An arginine sits on the strands of this site, close to a patch of valines and alanines and a nearby glutamate. The target is a GrlR family regulatory protein from Alcaligenaceae, and the binder was a 63-residue helical minibinder. Every structure and binding effect described here was predicted by computation rather than measured.

Target sequence: MSIEALWSVTFVSTTGKQLTAGNGVIVLETGRILGGDSAFTYVGHYKYDPRADQISASLRIRKYGETDMQSVFGPMYDFELELVGKQLSHDTIRLEGHIKDRPQLQIVIAAQRQAELP

Starting binder: SNLEFNVVELEAQISIAERHLEQNPDDEELVEETREFIDTLKSQLKILERRFPDYFARRRRRQ

The binder laid its first helix across the target's strands. Binder F5, V8, A12 and I16 formed the nonpolar face, while binder R19 and D27 made salt bridges to target E96 and K17. Each design was made from the best one so far, called the template, and compared with it.

With E11Y, the modelled interface deteriorated. Binder E11 had only grazed target R94, yet the tyrosine variant could not be placed with confidence. A negative charge near that arginine may help even without close contact.

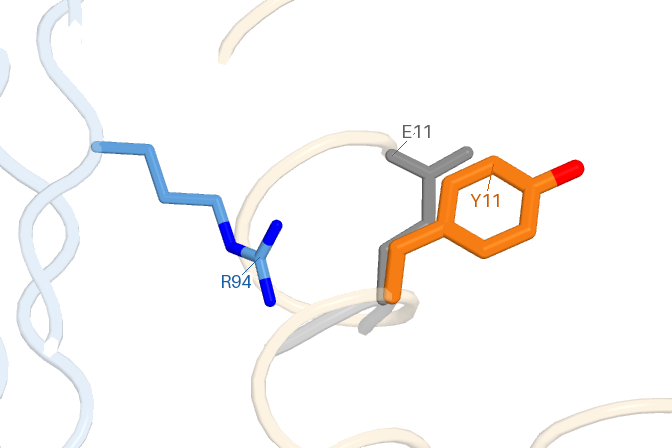
E11Y near target R94, with the old side chain in gray, the new one in orange and target residues in blue. Throughout, dashed lines are the polar contacts of just the one model drawn; only those that persist from model to model count as bonds in the text.

S1M/S15T improved the modelled interface greatly and became the template. Binder S15 had hydrogen-bonded to target R94, whereas threonine packed against target V108, plausibly through its extra methyl group. Binder V8 also gained contact with R94. M1 had no lasting contact with the target, which makes T15 the likelier cause, although the edits were not separated.

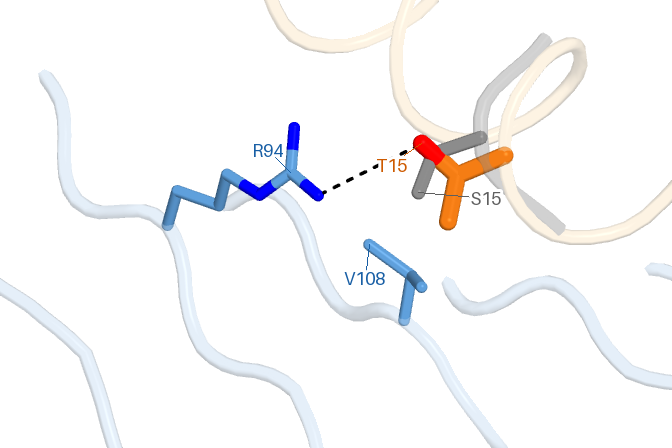
S15T with target R94 and V108.

E11R/T15S made the modelled interface deteriorate sharply. No reliable pose emerged. The pair put a positive charge near target R94 and removed the methyl group beside target V108, and either could have been costly.

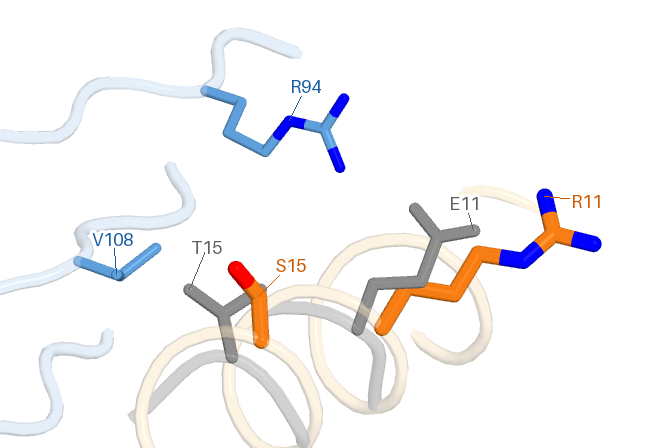
T15S and E11R with target R94 and V108.

A large deterioration also followed E11K/T15L. Again the binder's placement was uncertain. Leucine may have been too bulky for the space threonine filled, but the loss of E11 was common to all three designs altered there, and none had a dependable pose.

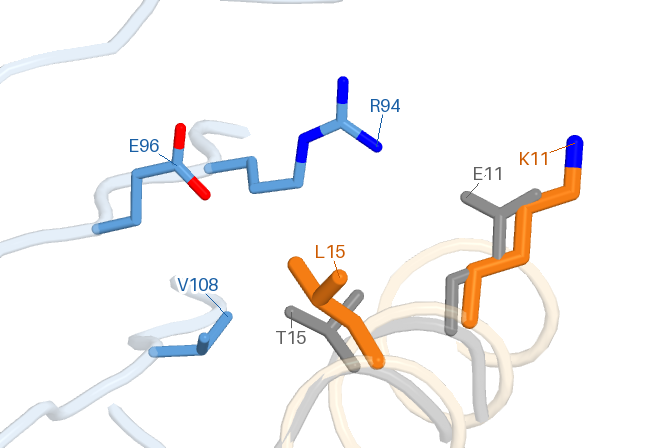
T15L and E11K with target R94, E96 and V108.

Under E4W/R59K, the modelled interface deteriorated severely. Binder E4 had rested on target T92, while binder R59, in the third helix, had no stable contact. The bulky tryptophan is the more natural suspect, but without a trustworthy pose that remains a guess.

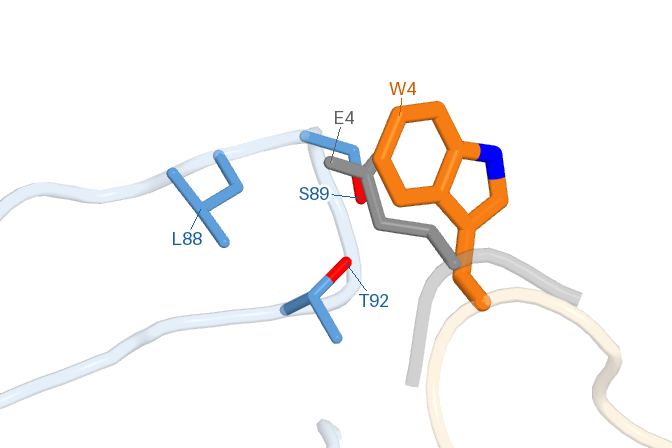
E4W with target L88, S89 and T92.

N2T caused the modelled interface to deteriorate. Binder N2, just ahead of the first helix, had packed and hydrogen-bonded against target Q112. Threonine merely brushed Q112 and target T92, suggesting that the reach of the asparagine amide mattered.

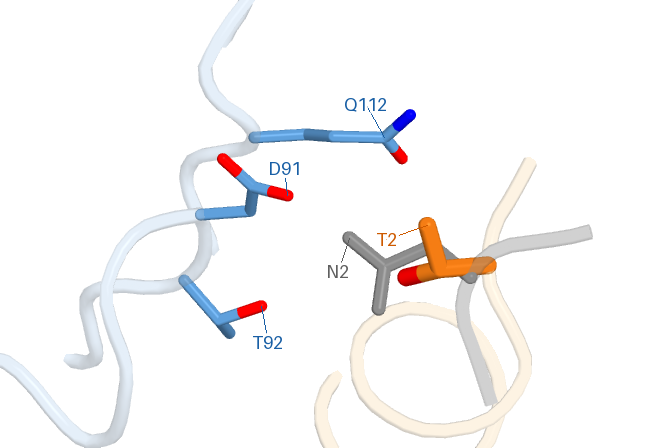
N2T with target D91, T92 and Q112.

With T15S/R19N, the modelled interface deteriorated markedly. Serine kept only faint contact with target V108 and R94. Asparagine preserved the hydrogen bond from binder position 19 to target Q106 but, being neutral, could not replace the salt bridge to target E96. Either loss might explain the result.

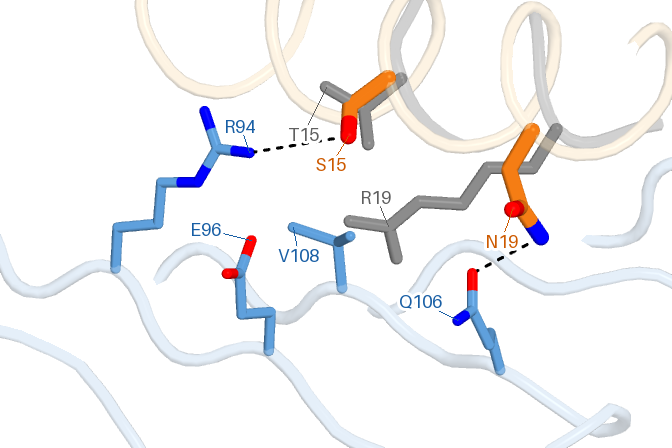
R19N and T15S with target R94, E96, Q106 and V108.

F5T/A12L brought a steep deterioration of the modelled interface. Binder F5 had covered target A110, A111 and Q112, and threonine gave up that packing. Binder A12 had touched target V108, while leucine spread onto neighbours including target T10, V12 and I109. The pose shifted, and binder N2 and E4 lost their contacts. A larger side chain can touch more residues while displacing the helix that carries it.

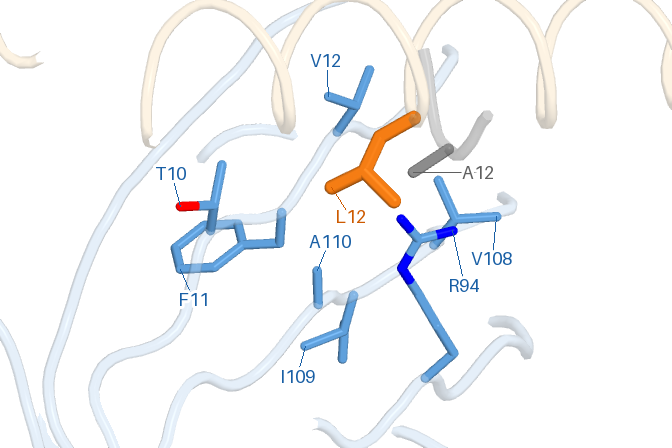
A12L with target T10, F11, V12, R94, V108, I109 and A110.

The modelled interface deteriorated greatly with Q23L. Binder Q23, at the far end of the first helix, had hydrogen-bonded to the backbone of target Q104. Leucine cannot make that bond and scarcely reached Q104 or target T14. As a lone edit, this pointed to the amide as an anchor.

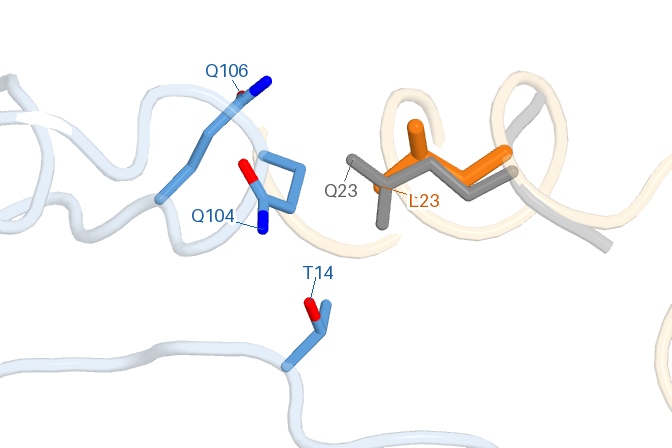
Q23L with target T14, Q104 and Q106.

For N2E/Q23S, the deterioration was again large. Glutamate lost the hydrogen bond to target Q112, and serine was apparently too short to reach target Q104. Binder T15 also lost its packing on target V108, as though loosening both ends had unsettled the middle.

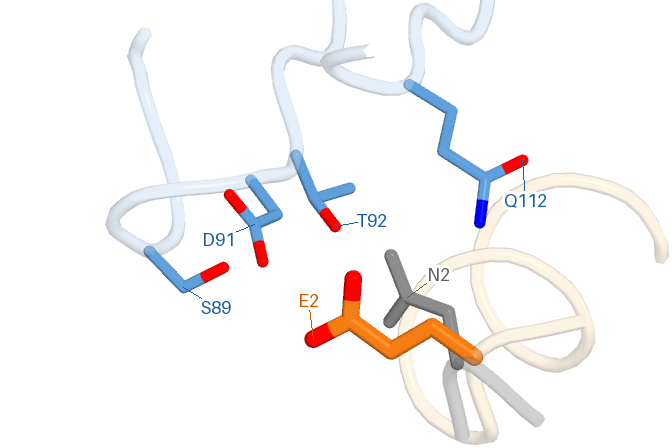
N2E with target S89, D91, T92 and Q112.

E9D made the modelled interface deteriorate substantially. Binder E9 had packed on target T10, and the shorter aspartate hydrogen-bonded to it instead, while binder T15 came away from target V108. The new bond seems to have been a poor exchange for the packing.

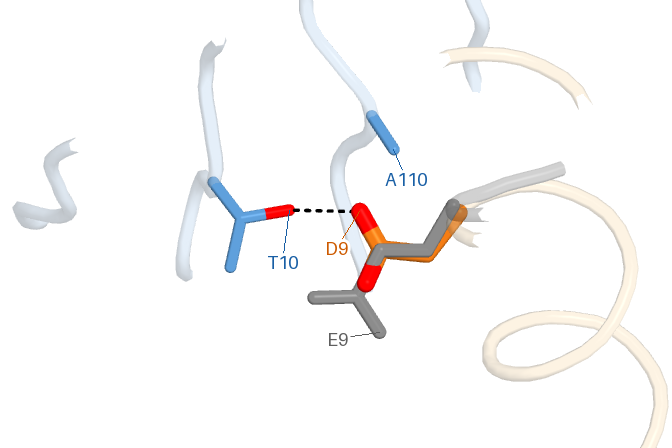
E9D with target T10 and A110.

With I16S/R62Y came a severe deterioration of the modelled interface. The binder no longer had a well-defined placement. Its I16 had nestled among target V12, S13, Q106, I107 and V108, whereas its R62 only skimmed target L88. Putting a small polar group into that nonpolar centre was probably the main cost.

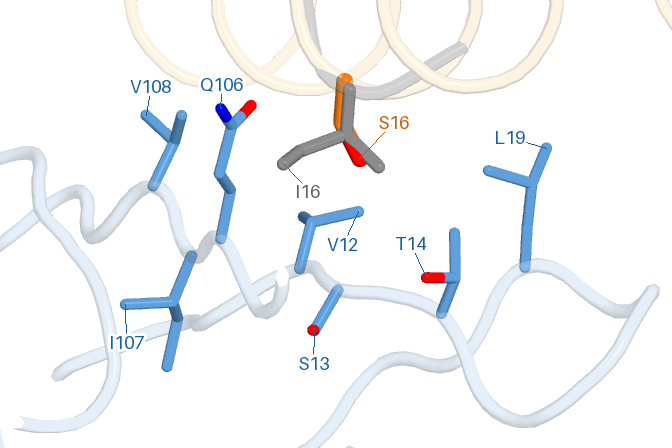
I16S laid onto the template's pose, with target V12, S13, T14, L19, Q106, I107 and V108.

F5H/H20L led the modelled interface to deteriorate heavily. Histidine at binder position 5 still met target A110 and Q112 but lost A111, and binder N2 lost its hydrogen bond to Q112. Leucine at position 20 kept the packing on target T14 and K17, but gave up contact with target L19 and a hydrogen bond to the K17 backbone.

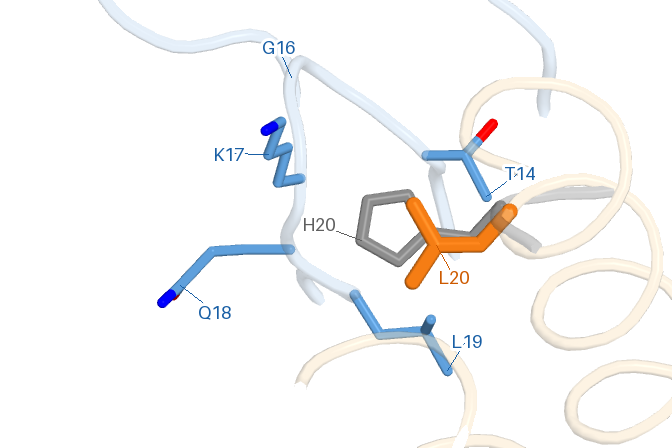
H20L with target T14, G16, K17, Q18 and L19.

After A17K, the modelled interface deteriorated considerably. Binder A17 had packed on target L19, which lysine hardly touched. Binder H20 lost its hold on target K17, and binder T15 left target V108. The long, charged side chain may have disturbed the seating of the helix.

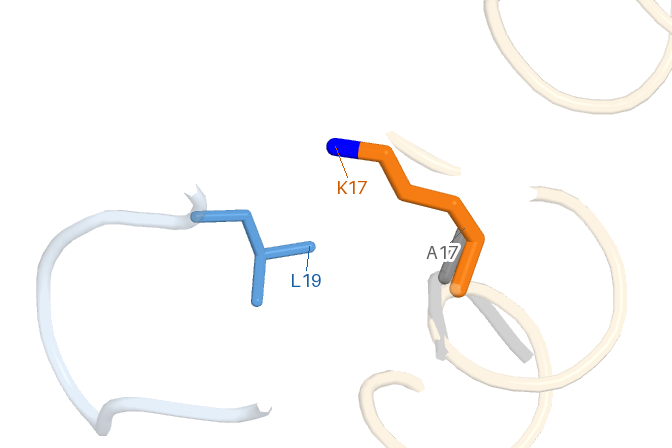
A17K with target L19.

Q13K/H20L improved the modelled interface and was carried forward as the template. Lysine packed on target V12, as glutamine had. L20 again lay against target T14 and K17 without the backbone hydrogen bond, and binder I16 gained contact with target L19. These contacts do not clearly explain the gain, and neither edit was tried alone. The result did show that L20 could be accommodated, casting suspicion on F5H in the earlier pair.

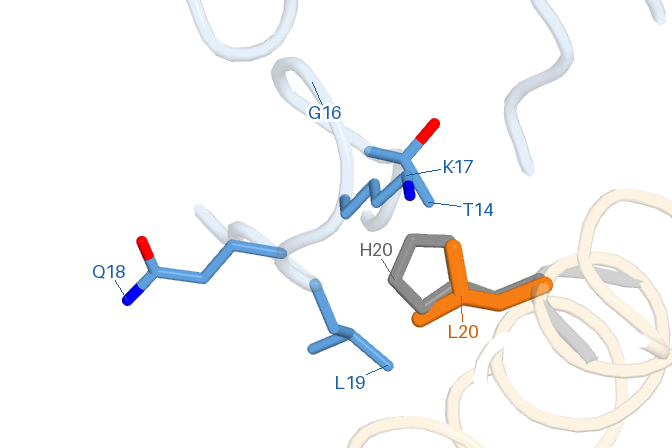
H20L with target T14, G16, K17, Q18 and L19.

With E9V, the modelled interface improved, and the edit was kept. In this template, binder E9 both packed on and hydrogen-bonded to target T10. Valine retained only the packing. Together with E9D, this suggested that nonpolar contact with T10 was worth more than a hydrogen bond.

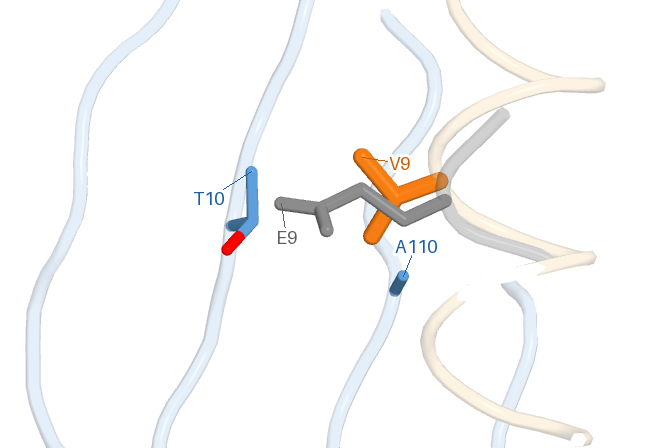
E9V with target T10 and A110.

The best design overall carried S1M, E9V, Q13K, S15T and H20L. Its modelled interface was greatly improved over the start and was predicted with confidence.

Final binder: MNLEFNVVVLEAKITIAERLLEQNPDDEELVEETREFIDTLKSQLKILERRFPDYFARRRRRQ

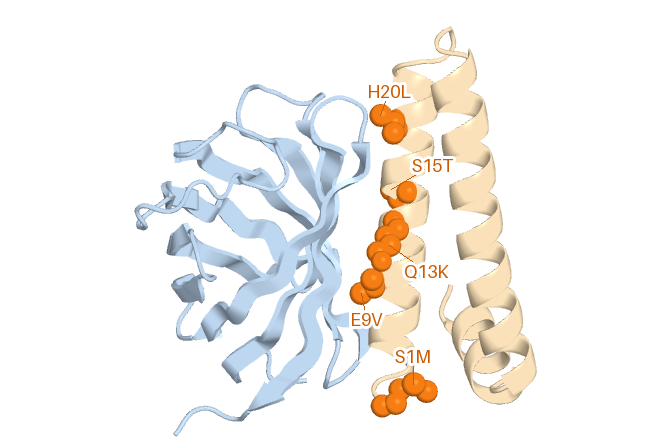
The final complex, with the target in pale blue, the binder in pale orange and side chains that differ from the start as orange spheres.

For this target, the predictions favor a helix with a closely fitted nonpolar middle. Binder I16 filled the patch around target V12 and V108, with the compact A12 and T15 beside it, F5 over target A110 to Q112, and V9 against target T10. Polar anchors flanked that middle: binder N2 near target D91, T92 and Q112, R19 paired with target E96, Q23 bonded to the backbone of target Q104, and D27 paired with target K17. Binder K13 and L20 were favored as a pair.

The predictions also favor keeping an acid at binder position 11, near target R94, and a small residue at position 17. They argue against aspartate at position 9 and against replacing the amides at positions 2 and 23. On the less direct evidence of paired edits, they also discourage extra bulk at positions 4, 12 and 15, polar replacements for F5 or I16, and removal of the charge on R19.